# An antibody Fv against a Cro/C1-type helix-turn-helix protein

The starting design is an antibody Fv that sits across helices and loops of its target, a Cro/C1-type HTH DNA-binding domain-containing protein from Lachnospiraceae bacterium XBB1006. All structures and binding outcomes here come from computation, not experiment.

Target: MAEDFISKRIQQILSERNWSTYRLVKECGCSRNSVYNAVSGEHDIQVSTLFSICEALNITVTEFFHADPETEIVKTEQEKLLLQSFRSMGEDSRLRMMGYVQALADEENRKRDK

Starting design: VH: QVQLQQSRAELARPGASVKMSCKASGYTFTNYSIQWVKQRPGQALEWIGYIKPLSGTTKNNQKFKDKATLTADKSSSTAYMQLSSLTSDDSAVYYCARIFSDESYWGQGTTLTVSS VL: DIVLTQSPAILSVTPGDSVSLSCRASQSIEEALHWYQQRSHESPRLLITYADFLASGIPSRFSGNGSGTDFTLNINSVETEDFGMYFCQQVSNYPKTFGGGTKLEIK

The predicted pose of the binder on its target:
């Protein structure tokens, strides 16, 4: 199979953001030729180039390789702890927690509408 | 030093096929793509496509999709281009090249003459 | 396909003159344009990569500029070895395409 996941994934992210390759060059600390090659896939890229591109795109390497839109990436330690706590709860506690979360969310929306 | 040595001139009849070669030396063959370019006498250059020797992946100009087939042999560090169903329009000089970053290395060209 | 139009088709100059060669793209290619030189009976060689970056081993009398659709190759003080064909190539979109060329010849 003629596949170049890295270049296709970079192109996908640029398309989603409506960025040109030129924009990525300006954001990246790596050479112009390295960025254009990474997007085209014409030559293999160095891992350091991939890391620099991820930094310019403000994503982690994990997020780069995770192209599944049906899942969410946990971004903060607070989010991680919340999810871990929820998973450790029994069904009754989970229902109570979801109710509390909804009440807090409703209160925050009320504040924002004022 | 990087060199691309192309096979000798070819004379062919219409409807035949030819396979020309591009032998690389002076670098790690599998690290770089090989481009192929056509130039008819007195005319501009025309991009045919490239091959990535490590994976065998190709990218072809649609105009050459049914005309040119690009392959590579890693063990001999040689890229190949086969031209099929030849017509007089295929008479040209064909170049292989390694073009990356701020450097280019070109073969000397293989002249193909297709005569009835 | 992106069409590149080079002008003039022929440029006649005396050694020591400074010249500019034009390449115009049918749509924006941002900075993704290369310049090549081809002397008589020789293979092409890369002069400029990505509009303005000088290729390895190319004399500093060569320079490039432009972005979008309009690009220029400059040769400051033409030398006798500079006569020949000059091609631009876009590498923004597949298929990669070349301009028709400008012949730089002695006046």
């Amino acid at each position: 199979m003629a596949e170049d996941f890295i270049s296709k994934r970079i192109q996908q992210i640029l398309s989603e953001r409506n960025w040109s390759t030129y924009r990525l060059v300006k954001e990246c600390g790596c050479s112009r030729n390295s960025v254009y090659n990474a997007v085209s896939g014409e030559h293999d890229i160095q891992v350091s180039t991939l890391f620099s591109i991820c930094e310019a795109l403000n994503i982690t390497v994990t997020e780069f390789f995770h192209a599944d839109p049906e899942t969410e990436i946990v971004k903060t330690e607070q989010e991680k702890l919340l999810l871990q706590s929820f998973r450790s709860m029994g069904e009754d506690s989970r229902l109570r927690m979801m109710g509390y979360v909804q009440a807090l969310a409703d209160e925050e929306n009320r504040k924002r509408d004022k | 030093q990087v060199q691309l040595q192309q096979s000798r001139a070819e004379l062919a009849r219409p409807g035949a096929s030819v396979k020309m070669s591009c032998k690389a030396s002076g670098y790690t063959f599998t690290n770089y793509s090989i481009q192929w370019v056509k130039q008819r006498p007195g005319q501009a250059l025309e991009w045919i496509g490239y091959i990535k020797p490590l994976s065998g992946t190709t990218k072809n100009n649609q105009k050459f999709k049914d005309k040119a087939t690009l392959t590579a042999d890693k063990s001999s560090s040689t890229a190949y281009m086969q031209l099929s169903s030849l017509t007089s329009d295929d008479s040209a000089v064909y170049y292989c090249a390694r073009i990356f970053s701020d450097e280019s290395y070109w073969g000397q060209g293989t002249t193909l003459t297709v005569s009835s | 396909d992106i069409v590149l139009t080079q002008s003039p088709a022929i440029l006649s100059v005396t050694p020591g003159d400074s010249v500019s060669l034009s390449c115009r793209a049918s749509q924006s290619i941002e900075e993704a344009l290369h310049w090549y030189q081809q002397r008589s009976h020789e293979s092409p060689r890369l002069l400029i990569t990505y509009a303005d970056f000088l290729a390895s081993g190319i004399p500093s009398r060569f320079s490039g500029n432009g972005s979008g659709t309009d690009f220029t190759l400059n040769i400051n003080s033409v030398e006798t070895e500079d006569f020949g064909m000059y091609f631009c190539q876009q590498v923004s979109n597949y298929p990669k395409t070349f301009g028709g060329g400008t012949k730089l010849e002695i006046k």

Binder residues are marked HC (heavy chain) or LC (light chain) and numbered sequentially along each chain. Unmarked residues belong to the target.

The heavy chain covers the target loop from G41 to D44 and reaches N33 and N37. The light chain meets the helical residues Y22, R32, N33 and Y36, while LC K96 pairs with E42. Each variant is built on, and compared with, the best design so far, called the template.

## Heavy-chain loops and CDR-L2

Variant 1 changes HC N to D at position 31, HC S to L at 101 and LC D to V at 52. The asparagine grazes H43, the serine rests against N33, and the aspartate forms a salt bridge with R32. Predicted affinity is lower. No reliable pose emerges, so blaming the lost charge pair is only a guess.

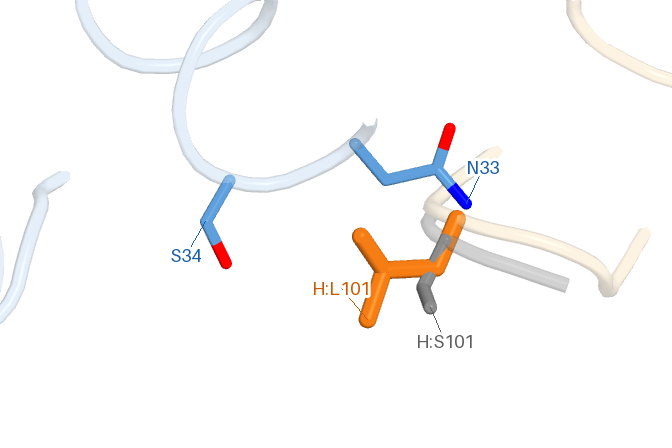
HC S to L at 101 beside target N33 and S34, with the old side chain gray, the new one orange and target residues blue. Throughout, dashed lines are the polar contacts of just the one model drawn; the discussion ignores those that don't recur across predictions.

Variant 2 changes HC S to Y at position 33, HC Y to N at 50 and LC Y to M at 50. The serine hydrogen-bonds to the E42 backbone and H43, HC Y50 touches E42, and LC Y50 spans R32, N33 and Y36. Computed binding goes down sharply. The pose is uncertain, but tyrosine may be too bulky for the serine's place.

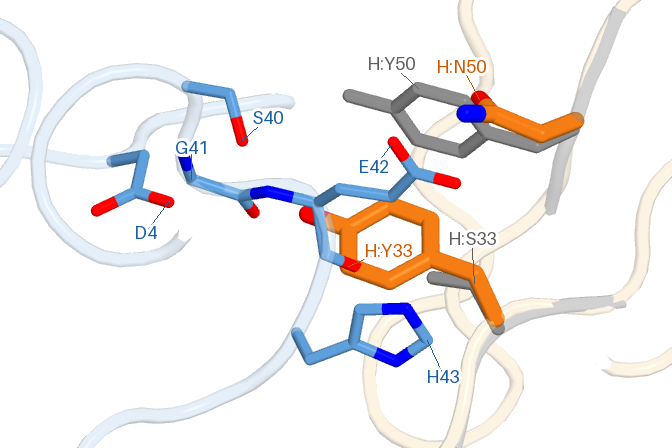
HC S to Y at 33 and Y to N at 50, overlaid on the earlier pose near target E42 and H43.

Variant 3 changes HC N to S at position 31, HC L to K at 54 and LC F to E at 53. The old residues only brush H43, D44 and N33, respectively. This design is predicted to bind more tightly and becomes the template. HC S31 makes a backbone hydrogen bond with D44, and HC K54 forms a salt bridge to it. LC E53 pairs with R32 and hydrogen-bonds to N33. Exchanging marginal hydrophobic contacts for complementary charges probably helps.

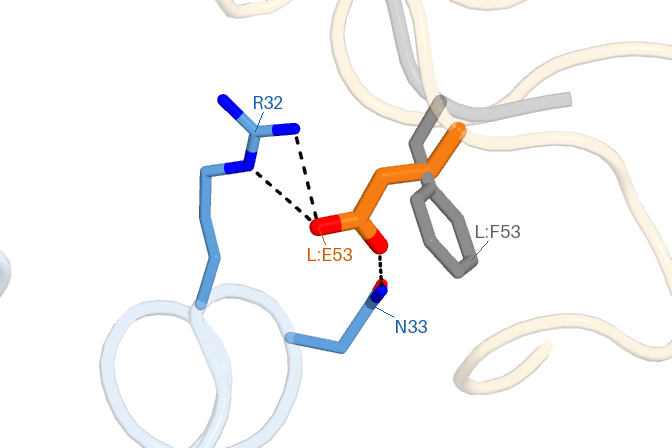
LC F to E at 53, with target R32 and N33.

## The helical face around Y36

Variant 4 changes HC F to Y at position 100, plus LC E to Y at 30, E to D at 31 and A to P at 32. The phenylalanine lies against N37 and H43. LC E30 now skims the target, LC E31 engages Y22, R32 and Y36, and the alanine has no steady partner. Computed binding goes up, and all four replacements are kept. HC Y100 adds a hydrogen bond to N33, LC Y30 covers S20 and Y22, and LC P32 meets Y36, while LC D31 preserves the bonds to R32 and Y36. The group seems to add packing while retaining polar anchors.

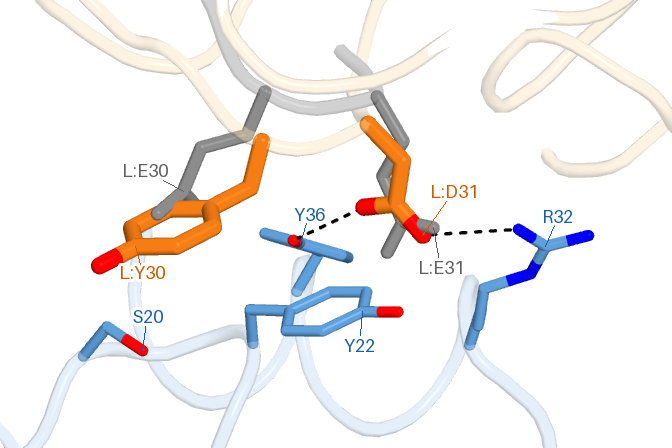
LC E to Y at 30 and E to D at 31, with target S20, Y22, R32 and Y36.

Variant 5 changes LC V to T at position 91 and S to Q at 92, where neither old residue steadily touches the target. Predicted affinity is higher, making this the template. LC T91 still has no steady partner and LC Q92 only grazes Y36, so their contacts do not explain the gain.

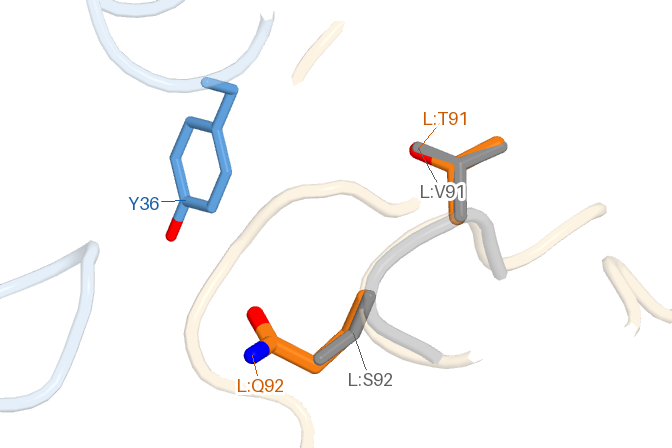
LC V to T at 91 and S to Q at 92, with target Y36.

## Between the helices and H43

Variant 6 changes HC Y to F at position 32, HC S to T at 101 and LC Y to W at 50. HC Y32 touches H43, the serine's backbone bonds to N33, and LC Y50 lies across R32, N33 and Y36. The variant is predicted to bind much more weakly. Packing at these positions survives, but their backbone hydrogen bonds to N33 and R32 disappear, perhaps because bulkier side chains shift the loops.

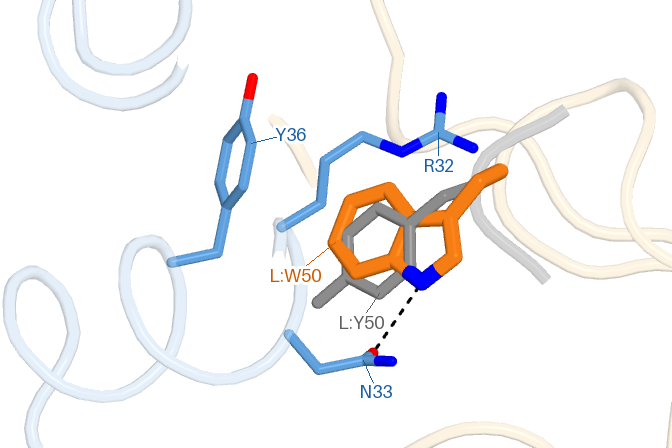
LC Y to W at 50, with target R32, N33 and Y36.

Variant 7 changes HC Y to D at position 100 and LC Y to F at 30. The first tyrosine contacts N33, N37 and H43, and the second S20 and Y22. Computed binding drops steeply. LC F30 keeps its partners, whereas HC D100 hardly reaches the target, making it the likelier cause.

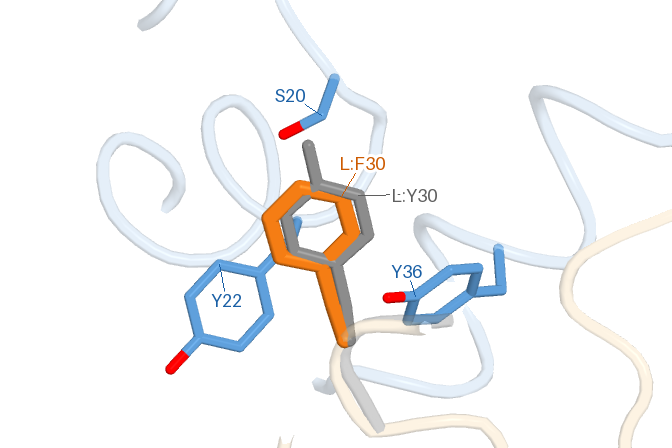
LC Y to F at 30, with target S20, Y22 and Y36.

Variant 8 changes HC S to T at position 33, HC Y to E at 100 and LC P to Y at 32. The serine holds E42 and H43, the tyrosine spans N33, N37 and H43, and the proline touches Y36. Predicted affinity is far lower. HC T33 loses the backbone bond to H43, and HC E100 makes no steady contact. LC Y32 reaches T21 and Y36, apparently without compensating.

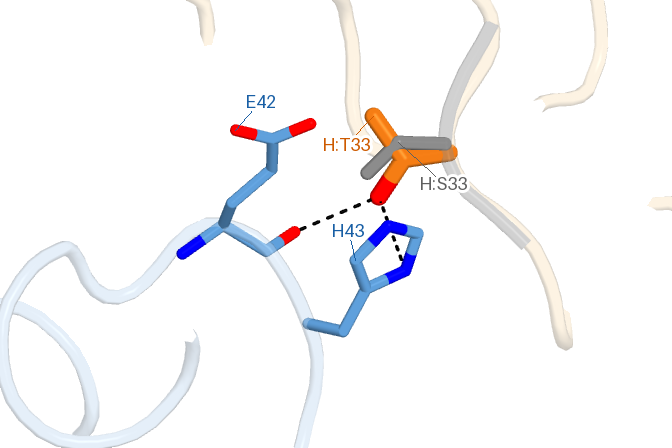
HC S to T at 33 near target E42 and H43, with the old binder overlaid on the new pose.

## CDR-L1 and the acidic loops

Variant 9 changes HC Q to S at position 35, HC S to V at 55 and LC D to G at 31. The old residues hydrogen-bond to E42, E3 and Y36, respectively, and the aspartate also pairs with R32. Computed binding goes far down. All those bonds vanish, probably because the new residues are too short or nonpolar.

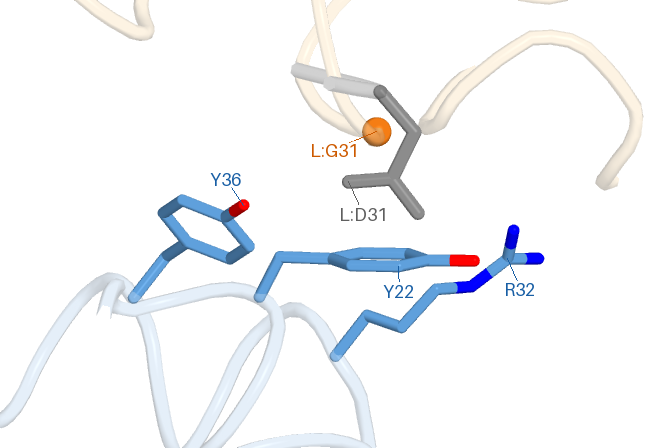
LC D to G at 31, with target Y22, R32 and Y36.

Variant 10 changes HC S to G at position 101 and LC D to E at 31. The serine contacts N33, and the aspartate Y22, R32 and Y36. The design is predicted to bind more weakly. Glycine keeps the backbone bond but loses packing against N33, while glutamate retains the aspartate's partners. The lost packing or added flexibility may be responsible.

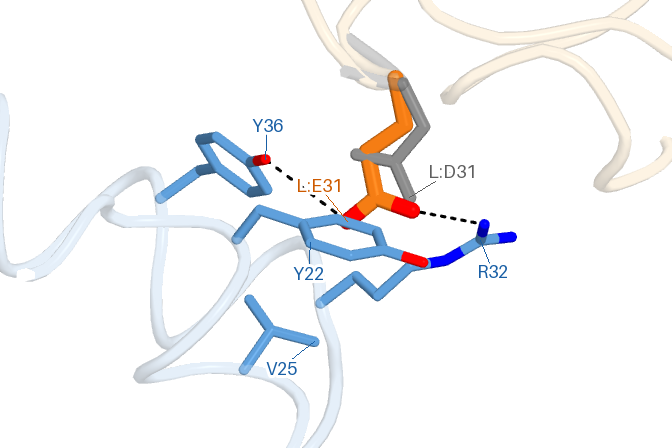
LC D to E at 31, with target Y22, R32 and Y36.

Variant 11 changes HC Y to A at position 32, HC I to V at 99 and LC Y to H at 94. HC Y32 leans on H43, the isoleucine brushes it, and LC Y94 hydrogen-bonds to E42. Predicted affinity is much lower. Alanine and valine scarcely reach H43 and the histidine misses E42, suggesting a looser hold on this loop.

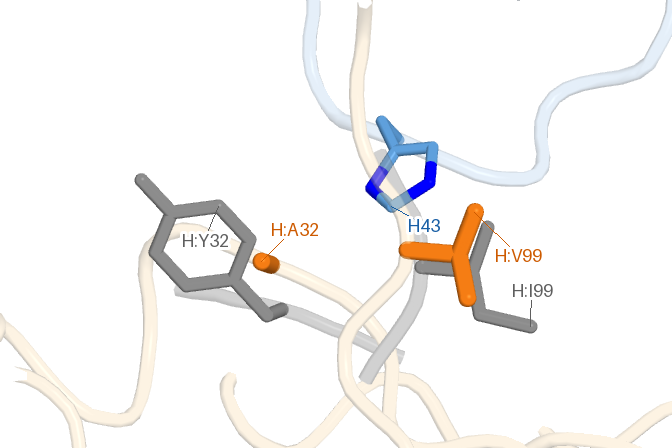
HC Y to A at 32 and I to V at 99, with target H43.

Variant 12 changes HC S to D at position 33, K to L at 52 and Y to F at 100. The serine contacts E42 and H43; the lysine E3, G41 and E42; and the tyrosine N33, N37 and H43. Computed binding falls sharply. No dependable pose is found, but adding an acid and removing a base plausibly disfavors this acidic patch.

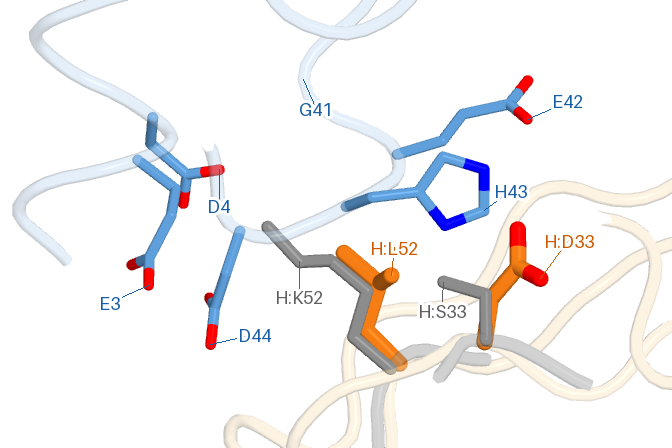
HC K to L at 52 and S to D at 33, with target E3, E42, H43 and D44.

Variant 13 changes HC S to A at position 33 and K to R at 52, plus LC Y to E at 30 and D to E at 31. The heavy-chain pair holds E3 and G41 through H43, and the light-chain pair S20, Y22, R32 and Y36. Predicted affinity is lower. HC R52 pairs with D44 instead of E3, and both glutamates make hydrogen bonds. Losing the serine's bond to E42 or the tyrosine's ring may outweigh these contacts.

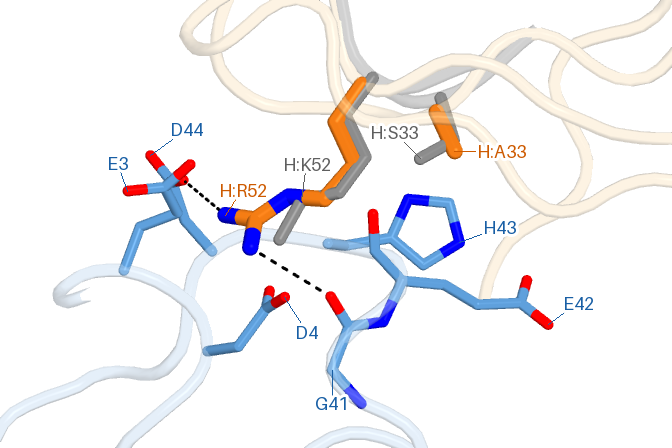
HC K to R at 52 and S to A at 33, with target E3, G41, E42 and D44.

## Around R32 and N33

Variant 14 changes HC T to Y at position 57, LC Y to N at 30 and LC E to W at 53. The threonine bonds to E3, the tyrosine covers S20 and Y22, and the glutamate pairs with R32. The variant is predicted to bind far more weakly. Its placement is unresolved, though losing an acid beside R32 could contribute.

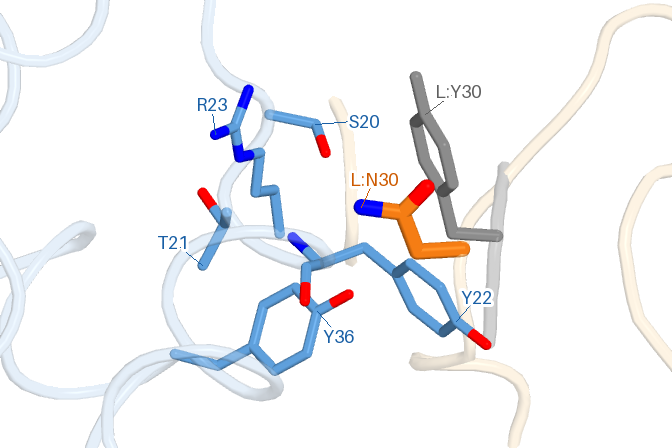
LC Y to N at 30, overlaid on the earlier pose near target S20, Y22 and Y36.

Variant 15 changes HC Y to L at position 100, plus LC Y to F at 30, Y to H at 94 and K to T at 96. HC Y100 touches N33, N37 and H43, LC Y30 meets S20 and Y22, and the other two bond to E42. Computed binding goes down steeply. No trustworthy pose results, but removing partners of E42 is a plausible cost.

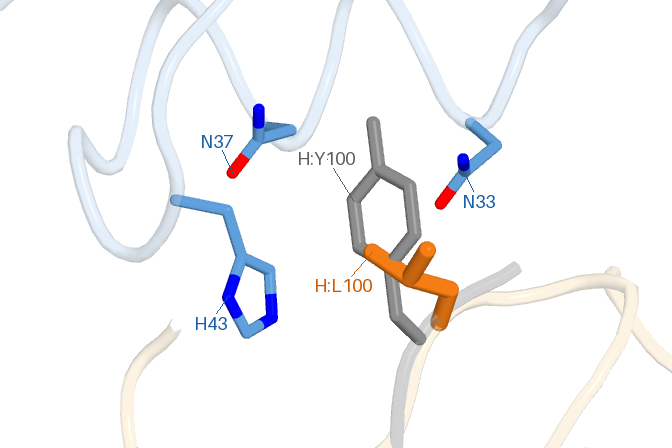
HC Y to L at 100, with target N33, N37 and H43.

Variant 16 changes HC S to Q at position 101 and LC E to K at 53, whose old residues engage N33 and R32, respectively. Predicted affinity is far lower. Glutamine touches N33 without the backbone bond, and lysine only skims R32 and N33, probably repelled by the arginine.

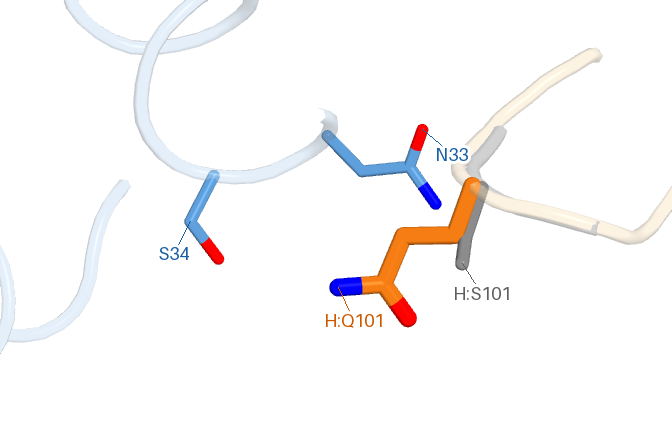
HC S to Q at 101, with target N33 and S34.

Variant 17 changes HC Y to W at position 100, LC Y to K at 30 and LC D to N at 31. HC Y100 hydrogen-bonds to N33, LC Y30 rests on S20 and Y22, and the aspartate bonds to R32 and Y36. The design is predicted to bind much more weakly. Most packing remains, but those polar bonds are lost, suggesting that packing alone is insufficient.

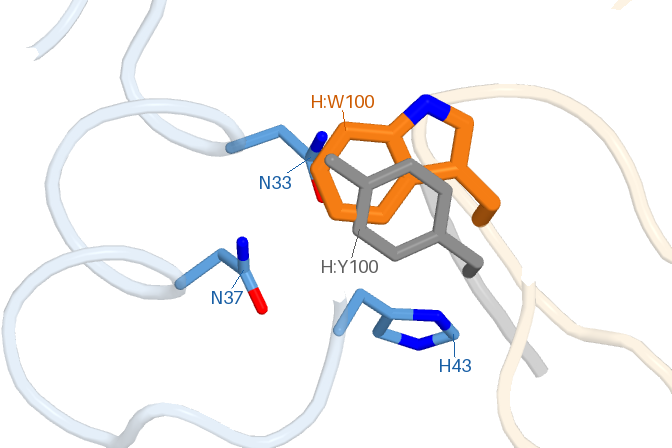
HC Y to W at 100, with target N33, N37 and H43.

Variant 18 changes HC Y to P at position 100 and S to M at 101, plus LC D to N at 31 and Y to L at 50. Both heavy-chain residues bond to N33, and both light-chain residues contact R32 and Y36. Computed binding goes down. Proline only grazes H43, but methionine takes over packing against N37 and H43. Asparagine hydrogen-bonds to R32 and Y36, and leucine keeps the tyrosine's contacts. These substitutes may cushion the loss.

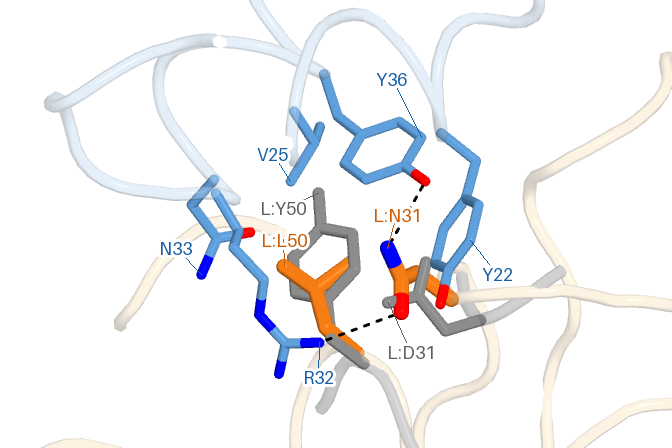
LC D to N at 31 and Y to L at 50, with target Y22, R32, N33 and Y36.

## The whole interface

The best design is variant 5, which also carries the replacements of variants 3 and 4. It is predicted to bind far more tightly than the starting design, with a confidently modelled interface.

Final design: VH: QVQLQQSRAELARPGASVKMSCKASGYTFTSYSIQWVKQRPGQALEWIGYIKPKSGTTKNNQKFKDKATLTADKSSSTAYMQLSSLTSDDSAVYYCARIYSDESYWGQGTTLTVSS VL: DIVLTQSPAILSVTPGDSVSLSCRASQSIYDPLHWYQQRSHESPRLLITYADELASGIPSRFSGNGSGTDFTLNINSVETEDFGMYFCQQTQNYPKTFGGGTKLEIK

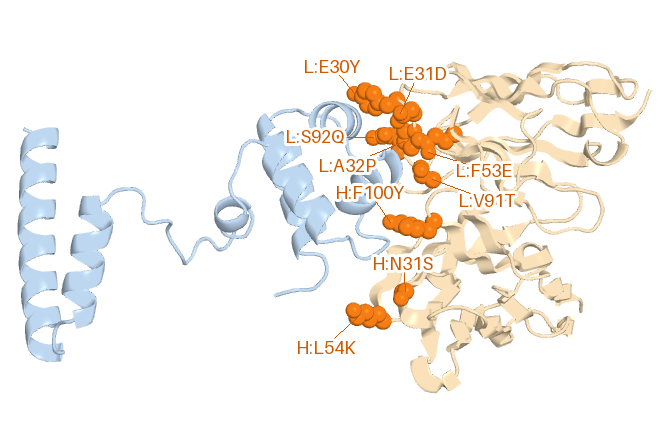
The final complex, with the target pale blue, the binder pale orange and side chains that differ from the start as orange spheres.

Because replacements come in groups, preferences at single positions remain inferences. The predictions favor matching charges on both sides of the site. Acids at LC 31, 52 and 53 surround R32, while lysines at HC 52, HC 54 and LC 96 meet E3, D44 and E42. Hydrogen-bond donors support them: HC Q35 and LC Y94 at E42, and HC S55 and HC T57 at E3.

For packing, the predictions favor tyrosines at HC 32 and HC 100 around H43, with the latter also bonding to N33. LC Y30, LC P32 and LC Y50 cover the helical face, and small serines suit HC 33 and HC 101, where the backbone itself bonds to the target. The predictions disfavor enlarging those serines, shortening or charging HC Y100, stripping polar partners from E42 or R32, and placing like charges face to face.